Mutating a minibinder against ribosomal protein uL6c

The target was large ribosomal subunit protein uL6c from Guillardia theta.

Target sequence: MSRIGKLPVKFSEKVTMKIDQDNIIVKGPKGELALGLSKNINITIENNTLFVKPVTKEPQVLKLFGTYRAIINNMVVGVTKGFEKRLELQGVGYRAQLQGKDLSLSVGYSHPVVIKAPTGINIAVENNTIVIISGISKELVGQIASNIRSIKPPEPYKGKGIRYVGEFVRKKAGKAGKK

Starting binder sequence: MTVEEHERQIKAAALNSIPMLQLVVRFMDEAPGMTQEEKERIGRIFRKYTQGLDPRIRKGHLDIVELIVRSN

Computed backbone of the complex, before any changes:
């Protein structure tokens, strides 16, 4: 059981929370996000504070209300500040370029790989080697970044590929070829 | 819903703005009518398509999923 799930979610006056029958809608300066509500949780809002409580004591419901709290908190941050992930291309000739709103990657394949930016995601490129994914949904930003990295994950010898900026990539010396 | 329909929705959440937690909640609601094999297959699908989530949030999702899979 998570103690964090019992803590309230505080939000500024710039954020509006609306609960309809099956959804919570979180609206802020950068846009709005919606989340479907389980019958197994209760949400109450007082002033600028939101509380999530479980309806039952089943173990999965006890985990569920904590996860709801964490995600609603991320929605608040997303609609006020937004989220961003930064990726780095490592390798000679590896390059990123924009095709309109979409991302084009040249990472050693026979043709470029094109990634379409879904609604709510902005992709930017710096120096043809840094890819910046931003949006109001922490989940979507993370999933898009993960999908891009998976196109050419860092290889273990020279670290060539796509990595998160600041990601540690373990490198191994070639056994026979290095000696 | 079938395992295949669950998979389509979970994959769509990984590619679009559908919140993954909504699919975990649906799994929770439907699991009492599933076989153990079906629950385990869906659990593996969640592990596959949540790798892009923040690690703490992913753990929250997968802890719930595992509890559902182990429930009778």
């Amino acid at each position: 059981m998570s103690r964090i799930g019992k803590l309230p979610v505080k939000f500024s006056e710039k954020v509006t929370m609306k609960i309809d029958q099956d959804n919570i809608i979180v609206k802020g300066p950068k846009g709005e996000l919606a989340l479907g509500l389980s019958k197994n949780i209760n949400i109450t809002i007082e002033n600028n504070t939101l509380f999530v409580k479980p309806v039952t004591k089943e173990p999965q419901v006890l985990k569920l209300f904590g996860t709801y709290r964490a995600i609603i908190n991320n929605m608040v941050v997303g609609v006020t500040k937004g989220f961003e992930k930064r990726l780095e291309l490592q390798g000679v000739g590896y390059r990123a370029q924009l095709q309109g709103k979409d991302l084009s990657l040249s990472v050693g394949y026979s043709h470029p790989v094109v990634i379409k930016a879904p609604t709510g995601i902005n992709i930017a490129v710096e120096n043809n080697t840094i890819v910046i994914i931003s949006g109001i949904s922490k989940e979507l930003v993370g999933q898009i970044a993960s999908n891009i990295r998976s196109i050419k994950p860092p290889e273990p010898y020279k670290g060539k590929g796509i990595r998160y900026v600041g990601e540690f990539v373990r490198k191994k010396a070639g056994k026979a070829g290095k000696k | 819903m079938t395992v295949e329909e669950h998979e389509r929705q979970i994959k769509a959440a990984a590619l679009n703005s559908i919140p993954m937690l909504q699919l975990v909640v649906r799994f929770m609601d439907e699991a009492p009518g599933m076989t153990q094999e079906e629950k385990e297959r869906i659990g593996r699908i969640f592990r596959k398509y949540t790798q892009g989530l923040d690690p703490r949030i992913r753990k929250g999702h997968l802890d719930i999923v595992e509890l559902i899979v182990r429930s009778n």

Every structure and effect described here came from computational prediction, and none was measured.

Mutant 1. The starting binder, as the first working design, received Pro19Lys+Gln22Asn+Arg41Lys+Gly52Ile. In its helix 2, Pro19 had rested on target Leu35 and Gln22 had hydrogen-bonded to the backbone of target Gly36; the other two residues had made little or no contact. The prediction suggested no real change in affinity, and the mutations were dropped. Binder Asn22 kept the hydrogen bond with a shorter amide, while Lys19 had no steady partner. Contacts gained elsewhere may have offset the losses.

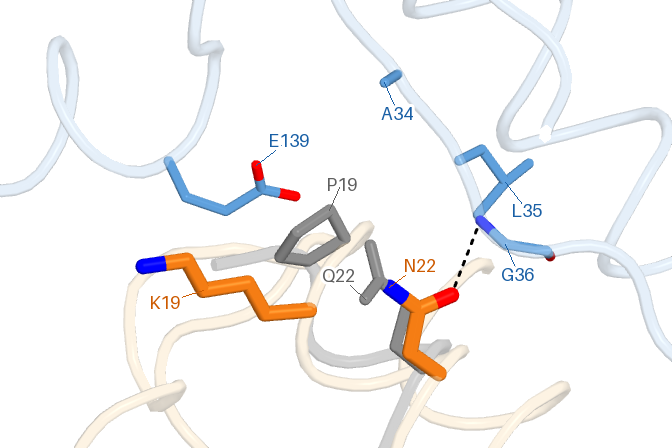
Gln22Asn and Pro19Lys near target Ala34, Leu35, Gly36 and Glu139, with old side chains gray, new ones orange and target residues blue. Here and below, any dashes link polar atoms that lie close in one sampled model; only those that persist from model to model count as bonds in the text.

Mutant 2. Leu67Ser replaced a helix 4 leucine that had lain against target Pro59, Gln60 and Lys63. Given this mutation, the binder was expected to bind no differently, so the working design stood. The serine still touched target Gln60 and Lys63 and hydrogen-bonded to the former's backbone, perhaps compensating for the lost nonpolar surface.

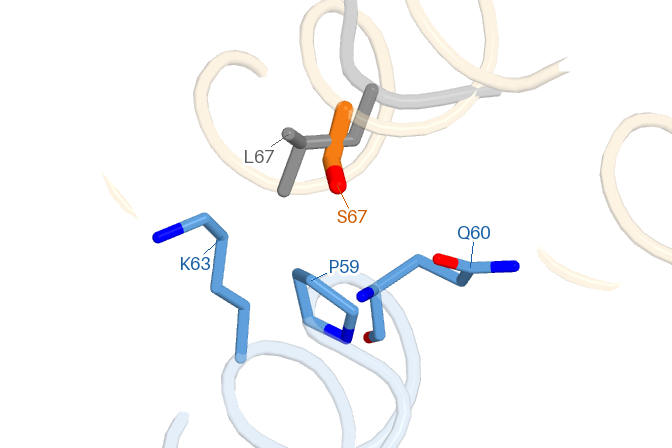
Leu67Ser beside target Pro59, Gln60 and Lys63.

Mutant 3. Leu21Tyr+Val25Trp+Met28His+His61Val mainly altered one face of helix 2. Binder Leu21 had touched target Leu64, Thr67, Tyr68 and Ile71; binder Val25, target Ser38, Leu64 and Tyr68; and binder Met28, target Gln60 and Leu64. His61, in binder helix 4, had grazed target Thr67 and Ile71. Affinity was estimated to be far lower than the working design's. The binder could not be placed reliably, leaving its contacts unknown. Bulky rings may have crowded a hydrophobic patch suited to aliphatic side chains, though no single mutation could be blamed.

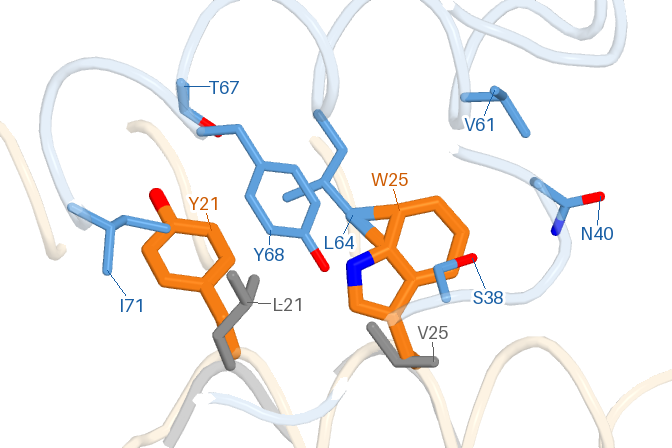
Val25Trp and Leu21Tyr among target residues including Ser38, Leu64, Tyr68 and Ile71.

Mutant 4. Glu37Asp+Gln51Pro+Arg56Glu+His61Val changed more peripheral positions. Binder Glu37 and Arg56 had lacked steady partners, loop residue Gln51 had brushed target Ser146, and binder His61 had grazed target Thr67 and Ile71. With these installed, the binder was predicted to be superior, and it became the working design. The new Glu56, in helix 4, met target Ala70. The whole binder also shifted, bringing its Leu15 onto target Gln143 and its Ser17 against target Ile71, with a hydrogen bond to target Glu139, while some older helix 2 contacts disappeared. This reseating may have explained the gain, but the credit belonged to the set.

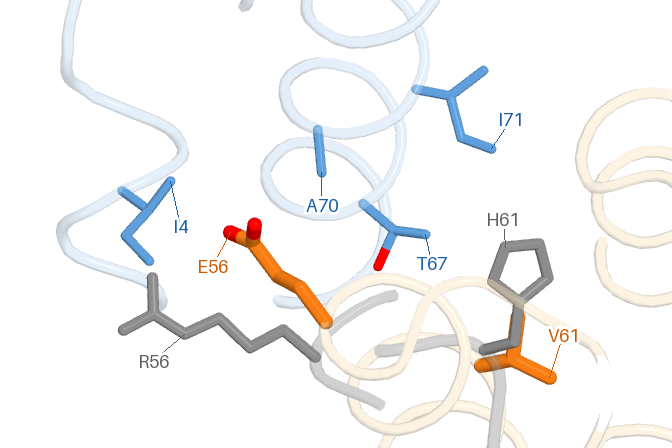
His61Val and Arg56Glu near target Ile4, Thr67, Ala70 and Ile71.

Mutant 5. Ile18Leu+Val25Thr+Glu56Phe+Leu67Met changed four contacting residues. In order, they had touched the target at Leu35 and Met75, at Ser38 and Leu64, at Ala70, and at Pro59 and Gln60. The computed consequence was preserved binding, and the set was not kept. Each replacement retained its partners, and the binder's Leu18, Thr25 and Met67 added target Ile71, Tyr68 and Lys63, respectively. Those three swaps roughly conserved size, which probably made them easy to accommodate.

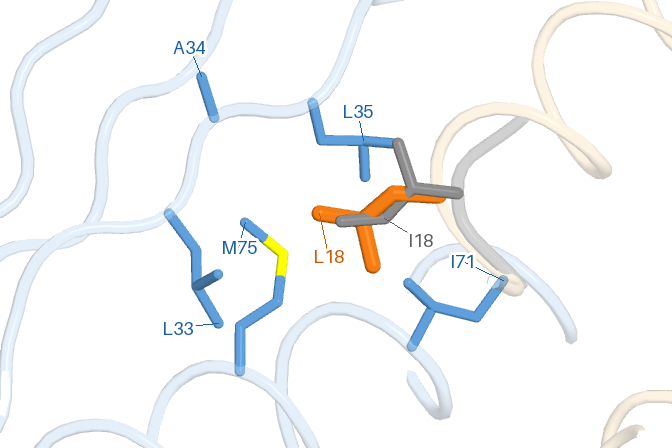
Ile18Leu among target Leu33, Ala34, Leu35, Ile71 and Met75.

Mutant 6. Leu15His+Ile57Ala+Gly60Asn+Ile64Met altered a loop and helix 4. Binder Leu15 had touched target Gln143; binder Ile57, target Ala70 and Ile71; binder Gly60, target Thr67 faintly; and binder Ile64, target Lys63 and Leu64. The prediction pointed to similar affinity, so nothing was carried forward. In a shifted pose, the new Ala57 lost contact and His15 kept little, but Asn60 hydrogen-bonded to target Lys63 and Thr67, and binder Met64 also reached that threonine. Gains and losses plausibly cancelled.

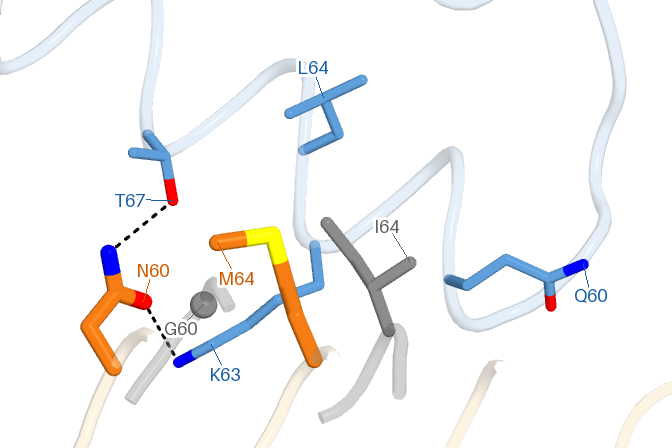
Ile64Met and Gly60Asn beside target Gln60, Lys63, Leu64 and Thr67.

Mutant 7. In Ala12Glu+Thr50Ser+Pro55Glu+Val61Leu, only Val61 had reached the target, lightly, at Thr67. A binder given these mutations was predicted to bind about as well as the working design, which stayed. The longer Leu61 sat more fully on target Thr67, and the other three found no steady partners. Lost hydrogen bonds to target Glu139 and Asn74 may have balanced the added packing.

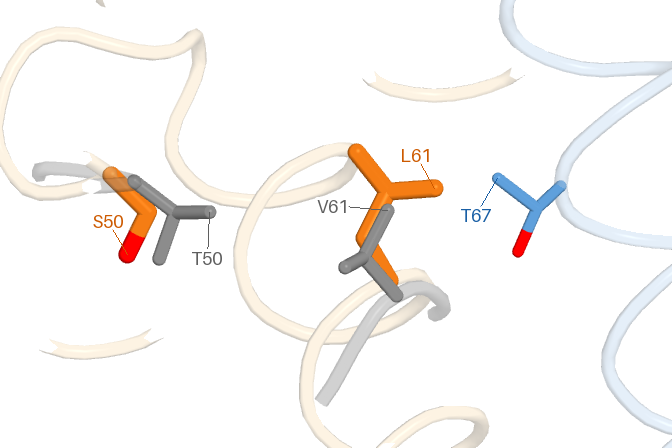
Val61Leu and Thr50Ser, shown with target Thr67.

Mutant 8. Pro19Lys was made alone, at a helix 2 position that no longer had a steady target contact. This variant's affinity was estimated to be higher than the working design's, and it took over that role. The lysine had no steady partner either, so contacts did not explain the gain. Removing proline may have favored the local helix, although the same mutation had brought no net benefit in mutant 1, with other companions and an earlier background.

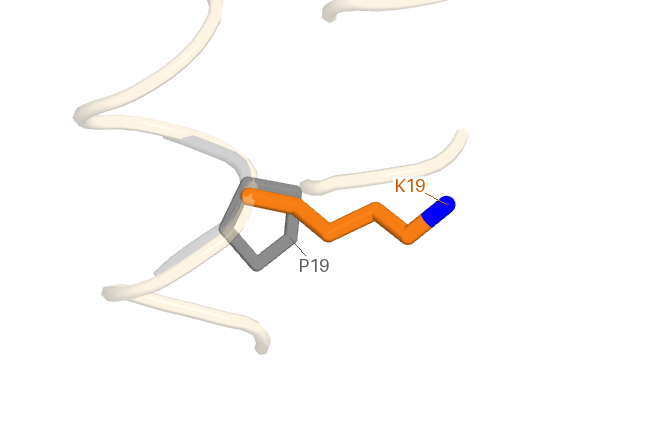
Pro19Lys, with no target residue close enough to be drawn.

Mutant 9. His6Tyr+Gln9Arg+Val61Leu+Ile64Val combined two noncontacting helix 1 positions with two in helix 4, where Val61 had brushed target Thr67 and Ile64 had leaned on target Lys63 and Leu64. With these in place, the binder was modelled as inferior and was set aside. Its Val64 kept both partners and its Leu61 pressed on target Thr67, but its Glu56 left target Ala70. Since Val61Leu and Ile64Met had each appeared in tolerated sets, thinner packing by the smaller valine was a reasonable but unproven suspect.

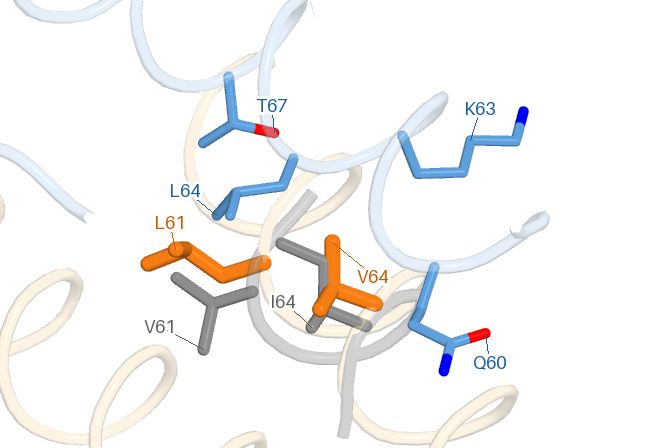
Ile64Val and Val61Leu beside target Gln60, Lys63, Leu64 and Thr67.

Mutant 10. Gly60Thr added a side chain where helix 4 had just skimmed target Thr67. The predicted consequence was weakened binding, so glycine stayed. The new threonine lay against target Thr67, but the binder moved: its Leu15 left target Gln143, and its Ser17 traded target Ile71 and Glu139 for Gln143. Asparagine had been tolerated here in mutant 6, so the difficulty may have been threonine's branching close to the backbone rather than size alone.

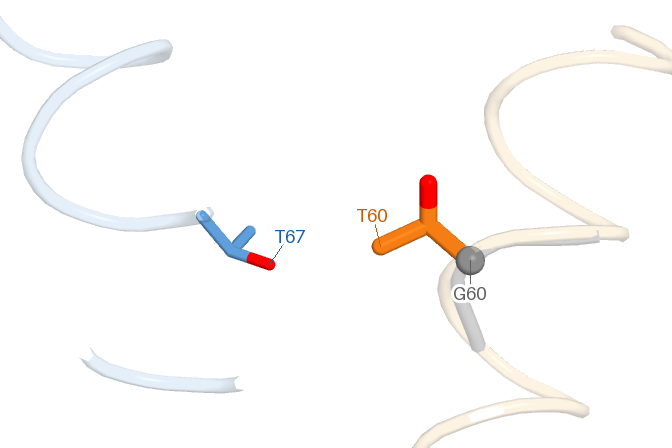
Gly60Thr beside target Thr67, with the old binder laid onto the new pose.

Mutant 11. Met28Thr+Asp29Tyr+Glu56Trp+Leu67Thr involved helices 2 and 4. Binder Met28 and Leu67 had together covered target Pro59, Gln60 and Leu64, binder Asp29 had grazed target Lys39 and Asn40, and binder Glu56 had touched target Ala70. The prediction flagged a large affinity loss, and the set was discarded. No dependable arrangement of the complex emerged. Short threonines may have removed packing, or the added rings may have clashed. As in mutant 3, binder Met28 had been replaced, a suggestive link but not an isolated test.

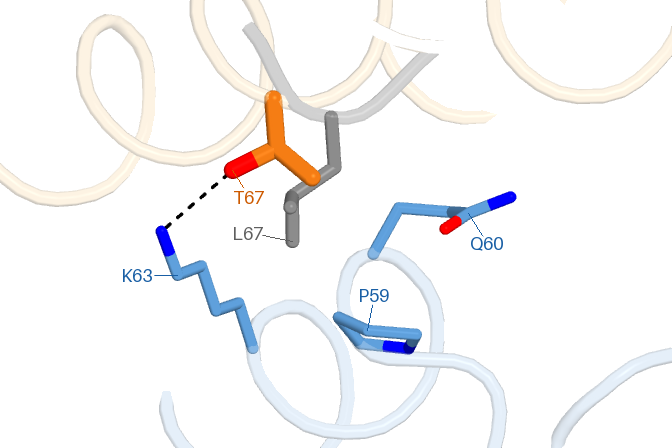
Leu67Thr beside target Pro59, Gln60 and Lys63.

Mutant 12. Ala12Glu+Gly33Asn+Ile45Leu+Thr50Ala changed residues in helices 1 to 3 and a loop, none with a steady target contact. Given these, the binder was expected to bind much as before, and the working design remained. The replacements also stayed off the interface, the likely reason for the indifference. Elsewhere, binder Gln22 regained its hydrogen bond to target Gly36, and binder Val25 left target Leu64.

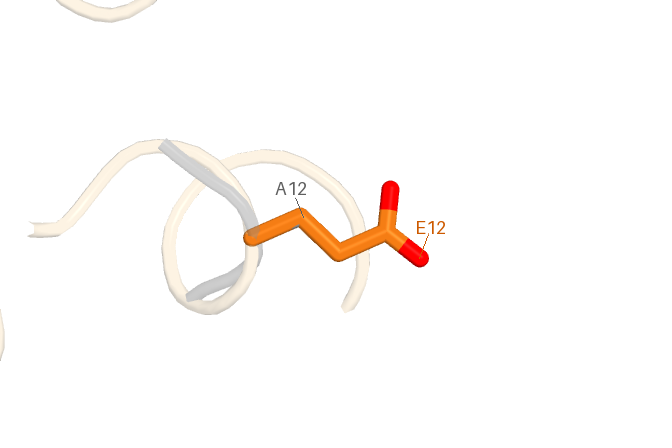
Ala12Glu, with no target residue within drawing distance.

Mutant 13. Ser17Pro+Leu53Glu+Ile57Glu+Val61Phe altered helix 2, a loop and helix 4. Binder Ser17 had touched target Ile71 and hydrogen-bonded to target Glu139, and binder Ile57 had covered target Ala70 and Ile71. The binder's Leu53 and Val61 had brushed target Glu139 and Thr67, respectively. Estimated affinity fell below the working design's, and the variant was dropped. Proline could not donate the hydrogen bond, the new Glu57 sat near the likewise negative target Glu139, and binder Asp54 lost its hydrogen bonds to target Asn74 and Glu139. These costs probably outweighed fresh contacts from binder Glu53 and Phe61. Alanine had been tolerated at position 57, making charge a likelier problem there than lost bulk.

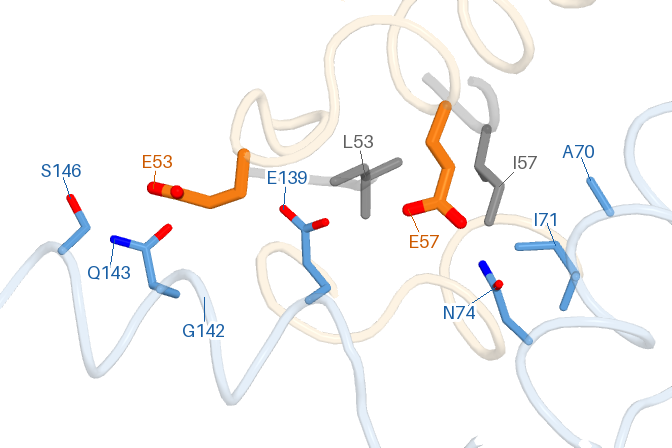
Ile57Glu and Leu53Glu among target residues including Ala70, Ile71, Glu139 and Gln143.

Mutant 14. His6Phe+Asn16Asp+Thr50Ser+Ile68Val changed residues in helix 1, two loops and helix 4, all without steady target partners. With these installed, the binder was predicted to be slightly superior, and it became the working design. None of the new residues engaged the target, and binder Val25 lost target Leu64, so the contacts left this small gain unexplained.

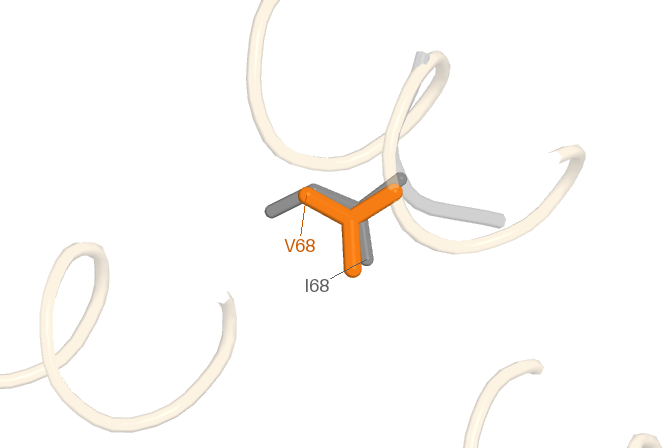
Ile68Val, with no target residue near enough to be shown.

Mutant 14 was the best design overall and was predicted to bind far better than the start. It carried Glu37Asp+Gln51Pro+Arg56Glu+His61Val, then Pro19Lys, then His6Phe+Asn16Asp+Thr50Ser+Ile68Val.

Final binder sequence: MTVEEFERQIKAAALDSIKMLQLVVRFMDEAPGMTQDEKERIGRIFRKYSPGLDPEIRKGVLDIVELVVRSN

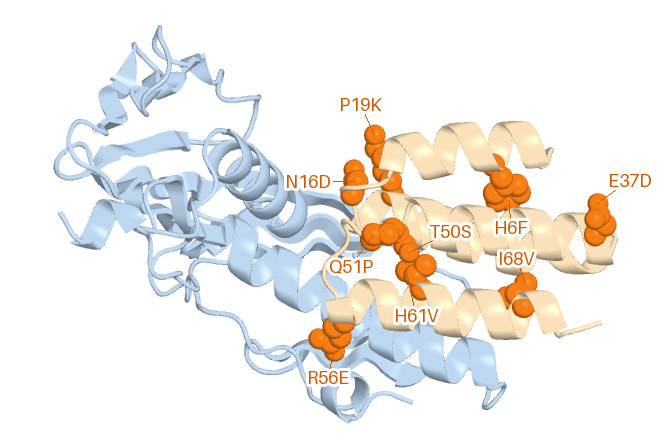
The final complex, with the target pale blue, the binder pale orange and side chains that differ from the start as orange spheres.

The predictions favored moderately sized nonpolar side chains along the target helix that included Leu64, Tyr68 and Ile71. In the confidently modelled final interface, the binder's Ile18, Leu21 and Met28 supplied them from helix 2, and its Ile57, Ile64 and Leu67 from helix 4. Beside them, binder Val25 touched target Ser38, and binder Glu56 touched target Ile4 and Ala70. Polar groups completed the fit: binder Ser17 hydrogen-bonded to target Glu139, and the binder's Asp54 and Asp63, neither ever mutated, formed salt bridges with target Lys138 and Lys63. Lysine in place of proline at binder position 19 was the only individually isolated gain, and extra contacts alone often brought no predicted benefit.

On the binder, the predictions disfavored threonine at position 60. Less certainly, because the mutations came in groups, they favored keeping Ser17 and Met28 and avoiding large aromatics at 21 and 25, a smaller side chain at 64, and negative charge at 57 beside target Glu139.